Student: An arginine stands out in a loop of this target, a CheW-like domain-containing protein. How does the antibody Fv meet it?

The target sequence is MIEQNFIQKTALDVSLITLVDRTLALPSSAIVEVIHVIVPQVVGKMPRWFLGFLPWQGLRIPFVSFEGICGAGFKINNTSNILILKTITPTLQCKFIALLIQDVPMVCPITEDMVIDVVGDLSKYELENIKINEFVAKIPDIPSVEKLLVQTGVLV

The starting Fv is VH: QVHLQQSGAELLRPGTSVKMSCKASGYTFTNYYIGWTKQRPGHGLEWIGDIDPKFGFVNYNEKFKGKATLTADKSSSTAYMQFSSLTSEDSAIYYCAREPMDIYTRGVMDYWGQGTSVTVSS VL: DIILTQDELSNPVTSGESVSISCRSSKSLDDLIFNNQLNWFLQRPGQSPQLLIYLVSNRFSGVSDRFSGSGSGTDFTLEISRVKAEDVGVYYCQQDLGGLVTFGGGTKLEIK

Backbone model:
């Protein structure tokens, strides 16, 4: 009985997201779903990183390559997956965005002391380089990605 | 009649930089990427990267990150590539080419510039 | 990191013959969305590359019907029928699966 009242601060669940050239770290609570890659609704005259609109649960959500937004190459193949994220910016009408990912996310329960800041290059869409266990990952700036998508007209 | 006109040949010293241009005409500049390709004498073609002129986003071959800088000026319909810290390995012909922005036809370099010859002296 | 390998032609080609040029990919270019983004270019001596075939088998505007492309997965072929002097040059395959563009090493066509 008393021992339950002394439960230490428990781990936050962090998902490690494999991209082509980097790993992202996101709170697992931000992830709605992971699905196998499907053909999006293609729209022309858009940046290379915009893959189209994904039909998902009666919605039409923007589908993008995060490393493409950062100016790197990306890969789409039959083993690719799609990560559905909740949007953060409260004024958005669309509550979801889709990211191209290369593997099923790995969930890591972590405590604050397990996250080590590391030095490295960051794009303007990345907040920090961190290390969790043996994994180096980047914390993406999701609000900045949302602003970019609004600016290009694909997110309302 | 799509046309890509590249800047003239360059003779440069090691350790300097060069900025070359690719002026587009005969189409809507902001509707297509501009890709850049290197060709050394006796070697094949090596992709450097491309730029989205509408929004300014760049996709680089990892080999050329930090070496090449791609920019575009919408008002003059001109794309630019700058190389830094030149060495003899940078002596090559550099081509620009137009690429469709459609997701299914990306990398289809349909029209090419005439090339810019860069020679880095020793 | 996709490597395209092109074999050399063993001999100069006789005018009027047919020739096949191969391109092999280190990884399959098949996928569910962006299938077989493989293109072919000709670079004639002293000229810029020019597009011949896009998306495996589609001839670009103004390209002779003597050129045809085929293949899927890792193996692709450019066929040139009734080879002419104007076909002399280096043929490159090229892919853009996943946003990284790579070229094959080129296949030189010479006429004896």
């Amino acid at each position: 009985m008393i021992e339950q009242n002394f439960i230490q601060k428990t781990a936050l669940d962090v998902s490690l997201i494999t991209l082509v050239d980097r790993t992202l770290a996101l709170p697992s609570s931000a992830i709605v779903e992971v699905i196998h890659v499907i053909v999006p609704q293609v729209v022309g005259k858009m940046p290379r990183w915009f893959l189209g609109f994904l039909p998902w649960q009666g919605l039409r959500i923007p589908f993008v390559s995060f490393e493409g937004i950062c100016g790197a190459g990306f890969k789409i193949n039959n083993t690719s997956n799609i990560l559905i994220l909740k949007t953060i910016t409260p004024t958005l009408q669309c509550k979801f965005i889709a990211l191209l990912i290369q593997d099923v996310p790995m969930v890591c329960p972590i405590t604050e002391d397990m996250v080590i800041d590391v030095v490295g290059d960051l794009s303007k869409y990345e907040l920090e380089n961190i290390k969790i266990n043996e994994f180096v990952a980047k914390i993406p700036d999701i609000p900045s990605v949302e602003k970019l998508l609004v600016q290009t007209g694909v997110l309302v | 009649q799509v046309h890509l006109q590249q800047s003239g040949a360059e003779l440069l010293r090691p350790g300097t930089s060069v900025k070359m241009s690719c002026k587009a005409s005969g189409y809507t500049f902001t509707n297509y990427y501009i890709g850049w390709t290197k060709q050394r004498p006796g070697h094949g073609l090596e992709w450097i990267g491309d730029i989205d002129p509408k929004f300014g986003f760049v996709n680089y071959n990892e080999k050329f990150k930090g070496k090449a800088t791609l920019t575009a000026d919408k008002s003059s319909s001109t794309a630019y590539m700058q190389f830094s810290s030149l060495t003899s390995e940078d002596s090559a012909i550099y081509y620009c080419a137009r690429e469709p922005m459609d997701i299914y036809t990306r990398g289809v370099m349909d029209y090419w510039g005439q090339g810019t010859s860069v020679t880095v002296s020793s | 990191d996709i490597i395209l390998t092109q074999d050399e032609l063993s001999n100069p080609v006789t005018s009027g013959e047919s020739v096949s040029i191969s391109c092999r990919s280190s990884k399959s270019l098949d996928d569910l969305i962006f299938n077989n983004q493989l293109n072919w270019f000709l670079q004639r001596p002293g000229q810029s590359p020019q597009l011949l075939i896009y998306l495996v088998s589609n001839r670009f505007s103004g390209v002779s019907d003597r050129f045809s492309g085929s293949g899927s997965g890792t193996d692709f072929t450019l066929e040139i029928s009734r080879v002419k002097a104007e076909d002399v040059g280096v043929y490159y395959c090229q892919q853009d699966l996943g946003g990284l563009v790579t070229f094959g090493g080129g296949t030189k066509l010479e006429i004896k």

Tutor: All structures here are predicted, and each outcome comes from scoring their interfaces, not from measurement. Binder residues carry H: or L: for the heavy or light chain, target residues have no prefix, and numbering is sequential along each chain.

The arginine is R48. It forms salt bridges with H:D50, H:E99 and L:D96. Nearby, the aromatic rings of CDR-H2 cover P47, while the light chain reaches the loop from G73 to N78.

Student: What does H:D50V do in CDR-H2?

Tutor: It scores about level with the parent, our best design so far, and is not kept. Valine still touches R48 but cannot form aspartate's salt bridge, so that bridge seems dispensable in this variant.

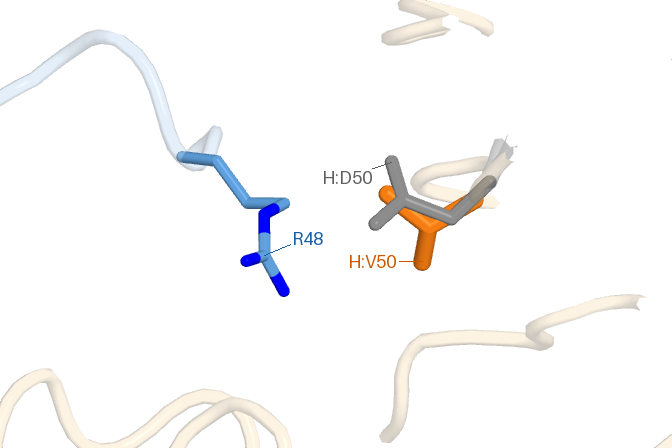
H:D50V beside R48, with the old side chain in gray, the new one in orange and the target in blue. Here and below, any dashes link polar atoms that lie close in one sampled model; only those that persist from model to model count as bonds in the text.

Student: And H:Y33F in CDR-H1?

Tutor: That variant is inferior by the score. Tyrosine lies against R48 and hydrogen-bonds to the backbone of M46 and R48. Phenylalanine lacks only the hydroxyl, yet yields no reliable pose, which suggests that those bonds help position the loop.

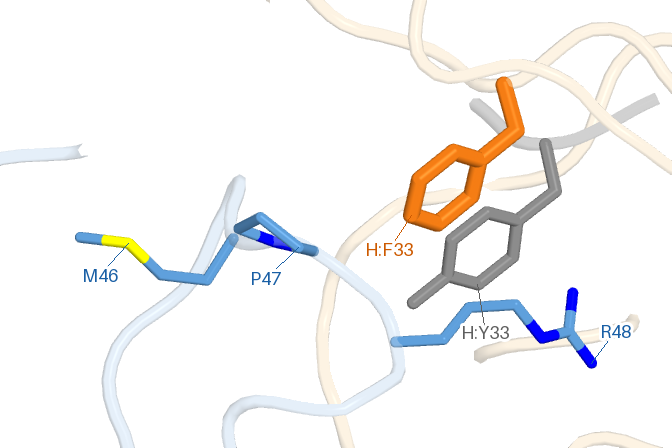
H:Y33F with target residues M46, P47 and R48.

Student: What about adding a hydroxyl in CDR-H2, with H:F57Y?

Tutor: By the score, it is inferior. Phenylalanine rests against P47, W49 and L148, whereas the tyrosine variant cannot be placed with confidence. A polar group may be unwelcome in this hydrophobic patch.

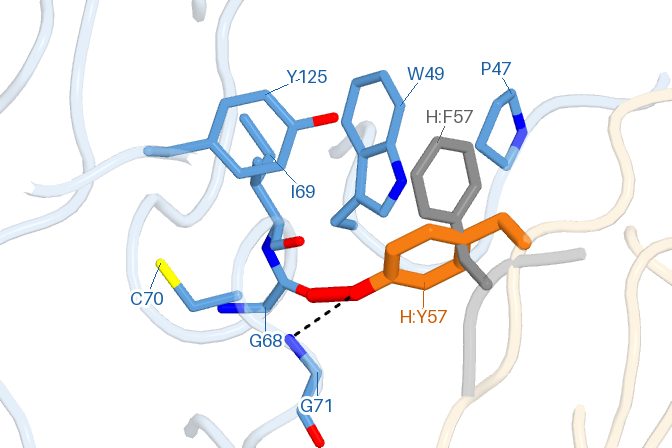
H:F57Y among target residues including P47, W49, I69 and Y125.

Student: How does H:D102W fare in CDR-H3?

Tutor: It is inferior to the parent, which is still the starting design. Aspartate only grazes V42, and with tryptophan the pose is uncertain. Added bulk or lost charge might disturb the loop, but the contacts do not settle it.

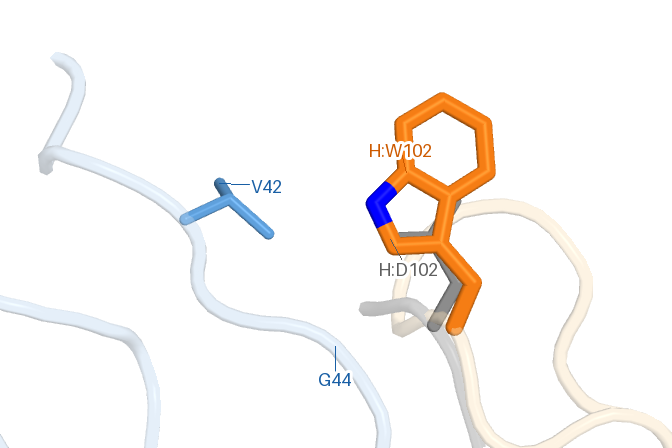
H:D102W near target residues V42 and G44.

Student: What happens with L:G99S in CDR-L3?

Tutor: This variant is superior by the score and becomes the parent. Glycine hardly reaches R48, while serine sits against G73 and F74 and hydrogen-bonds to the F74 backbone. The backbone of L:G98 also gains a hydrogen bond to R48, although L:L100 loses contact with G73. A small polar side chain plausibly helps CDR-L3 engage both target loops.

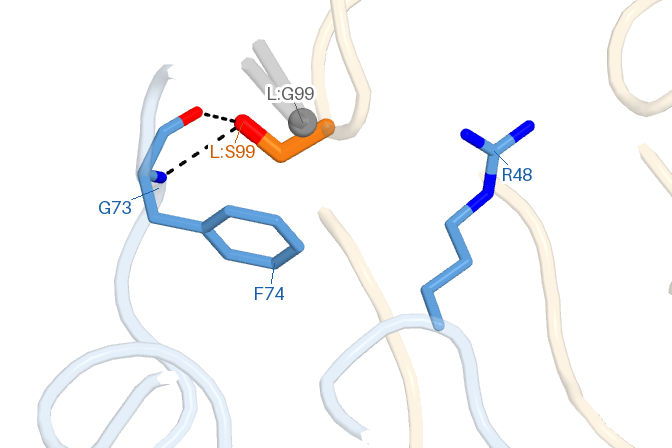
L:G99S with target residues R48, G73 and F74.

Student: And H:K54R in CDR-H2?

Tutor: It is far inferior by the score. Lysine makes only glancing contact with K45, and arginine retains its charge, yet no dependable pose emerges. The contacts leave so large a drop unexplained.

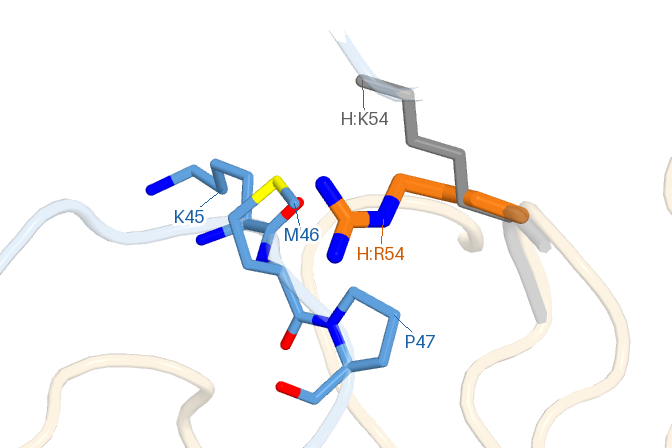
H:K54R laid onto the parent's pose, near K45, M46 and P47.

Student: What about its neighbor, with H:F55T?

Tutor: The score marks it as far inferior to the parent. Phenylalanine touches both P47 and T152, and with threonine the binder's placement becomes doubtful. The short, branched side chain probably cannot cover the same surface.

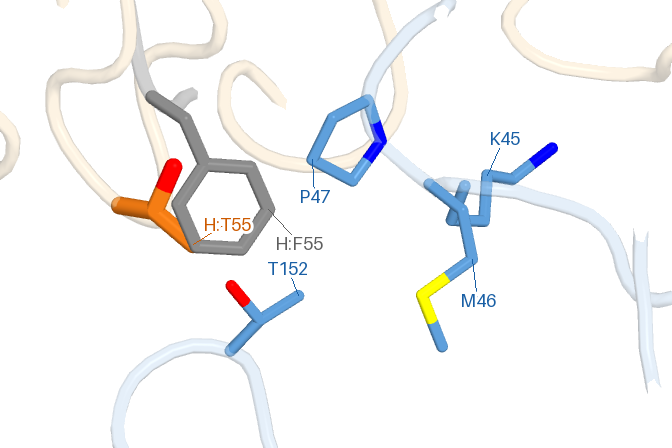
H:F55T with target residues K45, M46, P47 and T152.

Student: How does H:F57L compare?

Tutor: It is also far inferior. The ring that meets P47, W49 and L148 is gone, and leucine gives no trustworthy pose. Taken with the tyrosine variant, this suggests a need for a flat ring without a polar tip, beyond simple hydrophobicity.

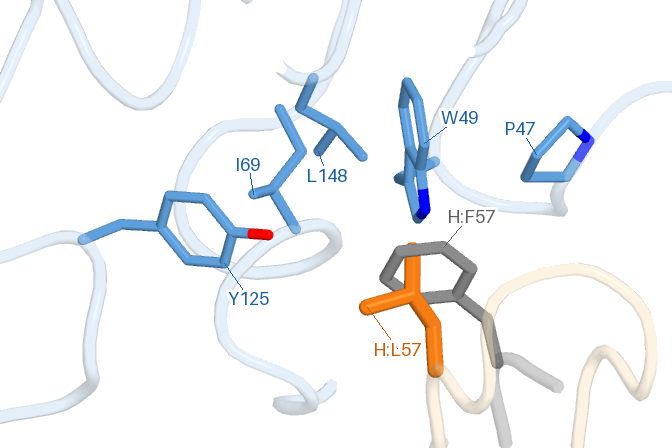
H:F57L amid P47, W49, I69, Y125 and L148 of the target.

Student: What does H:N31D do in CDR-H1?

Tutor: It is superior by the score, so it joins L:G99S in the parent. Asparagine already touches K45. The similarly sized aspartate keeps that contact and adds a salt bridge, a likely source of the gain. Elsewhere, H:Y104 picks up a hydrogen bond to the P40 backbone.

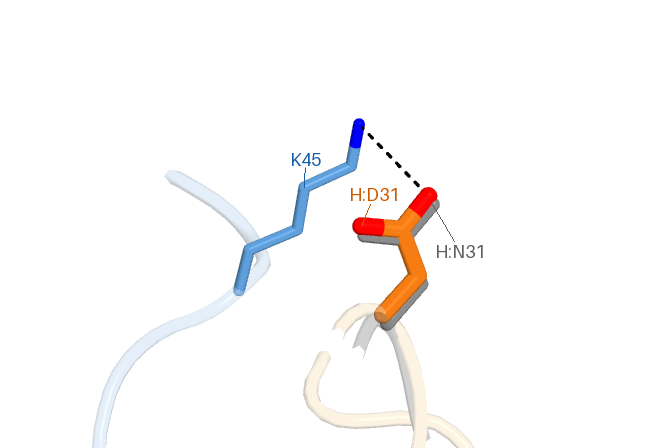
H:N31D beside target residue K45.

Student: And L:I33P in CDR-L1?

Tutor: The score is essentially unchanged, and the parent stays. Isoleucine contacts P40 and I76 in this parent, while proline contacts I76 and N77. The bond from H:Y104 to P40 disappears, as do hydrogen bonds from the L:D30 and L:L32 backbones to N78. This part of the interface appears to tolerate rearrangement.

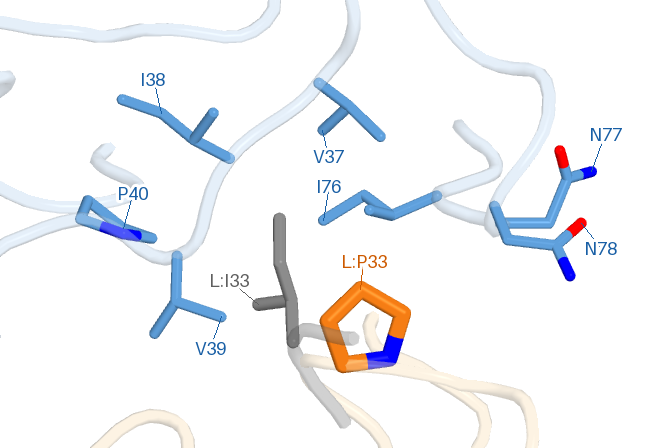
L:I33P with the target stretches V37 to P40 and I76 to N78.

Student: What comes of H:D50T?

Tutor: An inferior variant, by the score. Threonine stays against R48 without the salt bridge. In addition, H:D52 loses contact with P47, H:N59 with R48, and the framework residue H:K65 gives up its hydrogen bond to the G71 backbone. Since valine drops the bridge without evident cost in the earlier parent, these wider losses may matter.

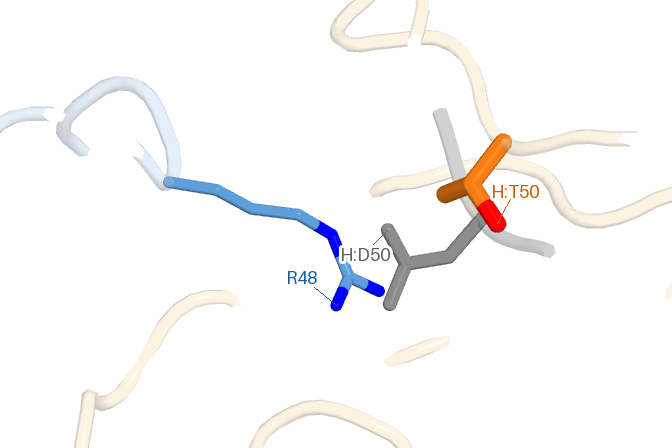
H:D50T beside target residue R48.

Student: How about H:F55Y?

Tutor: It is on a par with the parent and is not carried forward. Tyrosine meets P47 and T152 just as phenylalanine does. Set beside threonine, it suggests that the ring matters here and that there is room for a hydroxyl.

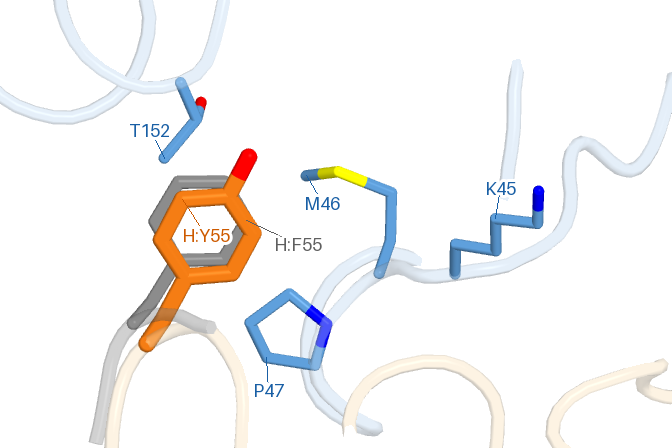
H:F55Y near K45, M46, P47 and T152 of the target.

Student: What does reversing a charge with H:K54E do?

Tutor: The result is far inferior by the score. Lysine only brushes K45, and although glutamate could in principle pair with it, the pose becomes unreliable. Arginine fares badly too, so charge alone cannot explain the preference for lysine.

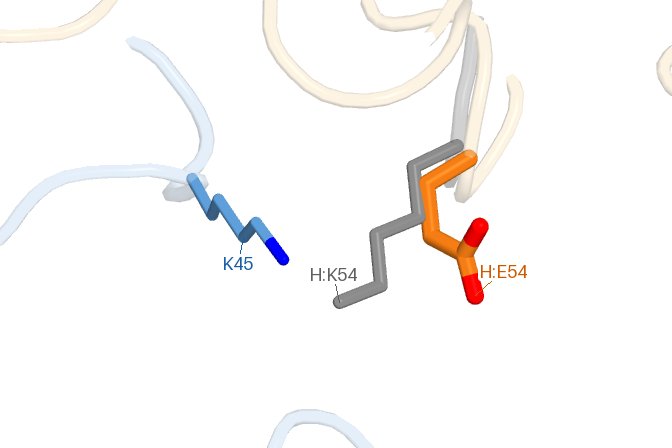
H:K54E near target residue K45.

Student: And H:D50L?

Tutor: Leucine is inferior to aspartate by the score. It touches R48 with no salt bridge, while H:Y33 and H:D52 lose contact with P47 and the L:D30 backbone loses its bond to N78. As with threonine, disturbed neighbors may be responsible. Valine's level result comes from a different parent, which limits the comparison.

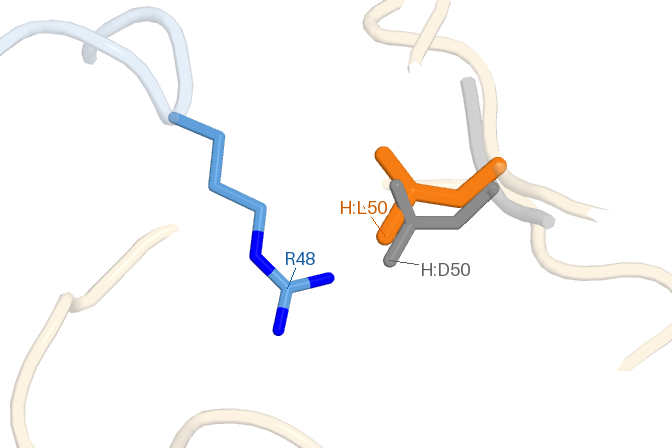
H:D50L beside target residue R48.

Student: What happens with L:L97D in CDR-L3?

Tutor: It is far superior by the score and becomes the parent. Leucine and aspartate both merely skim I76. Meanwhile H:I103 loses contact with L51, and the hydrogen bonds from H:Y104 to P40 and from L:L32 to N78 vanish, so the contacts do not explain the gain. A negative charge might suit a site bearing R48 and K75, but that is conjecture.

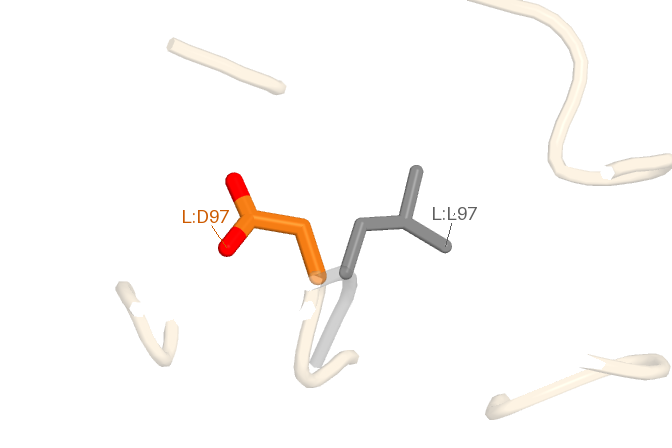
L:L97D, with no target residue close enough to be drawn.

Student: How does L:K27Q fare in CDR-L1?

Tutor: It roughly ties with the parent, which stands. Lysine lies near the similarly charged K75, and glutamine makes no lasting contact with the target. Any repulsion there seems to cost little.

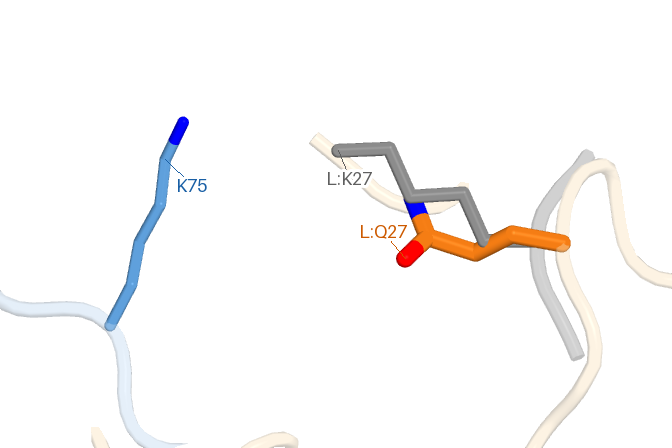
L:K27Q near target residue K75.

Student: Which design is best overall?

Tutor: The one carrying L:G99S, H:N31D and L:L97D. It is far superior to the start by the score, and its interface is predicted with confidence.

Its sequence is VH: QVHLQQSGAELLRPGTSVKMSCKASGYTFTDYYIGWTKQRPGHGLEWIGDIDPKFGFVNYNEKFKGKATLTADKSSSTAYMQFSSLTSEDSAIYYCAREPMDIYTRGVMDYWGQGTSVTVSS VL: DIILTQDELSNPVTSGESVSISCRSSKSLDDLIFNNQLNWFLQRPGQSPQLLIYLVSNRFSGVSDRFSGSGSGTDFTLEISRVKAEDVGVYYCQQDDGSLVTFGGGTKLEIK

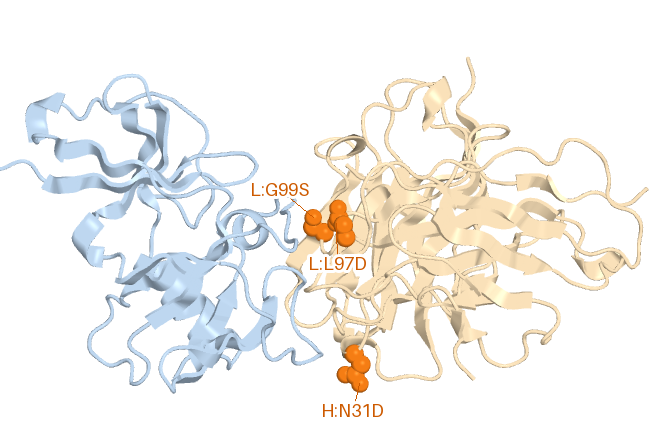
The whole final complex, with the target in pale blue, the binder in pale orange and the side chains of H:N31D, L:L97D and L:G99S as orange spheres.

Student: So what does this target want from a binder?

Tutor: The predictions favor an acidic setting for R48, supplied here by H:D50, H:E99 and L:D96, with the hydroxyl of H:Y33 holding that loop's backbone. Over P47 they favor aromatic rings: phenylalanine at H:57, and phenylalanine or tyrosine at H:55. They also favor aspartate at H:31 to pair with K45, serine at L:99 to reach the F74 backbone and, for less clear reasons, aspartate at L:97 and lysine at H:54.

They weigh against replacing either CDR-H2 ring with a smaller side chain, adding a hydroxyl at H:57 or removing the one at H:33. They likewise disfavor threonine or leucine at H:50, arginine or glutamate at H:54, and tryptophan at H:102.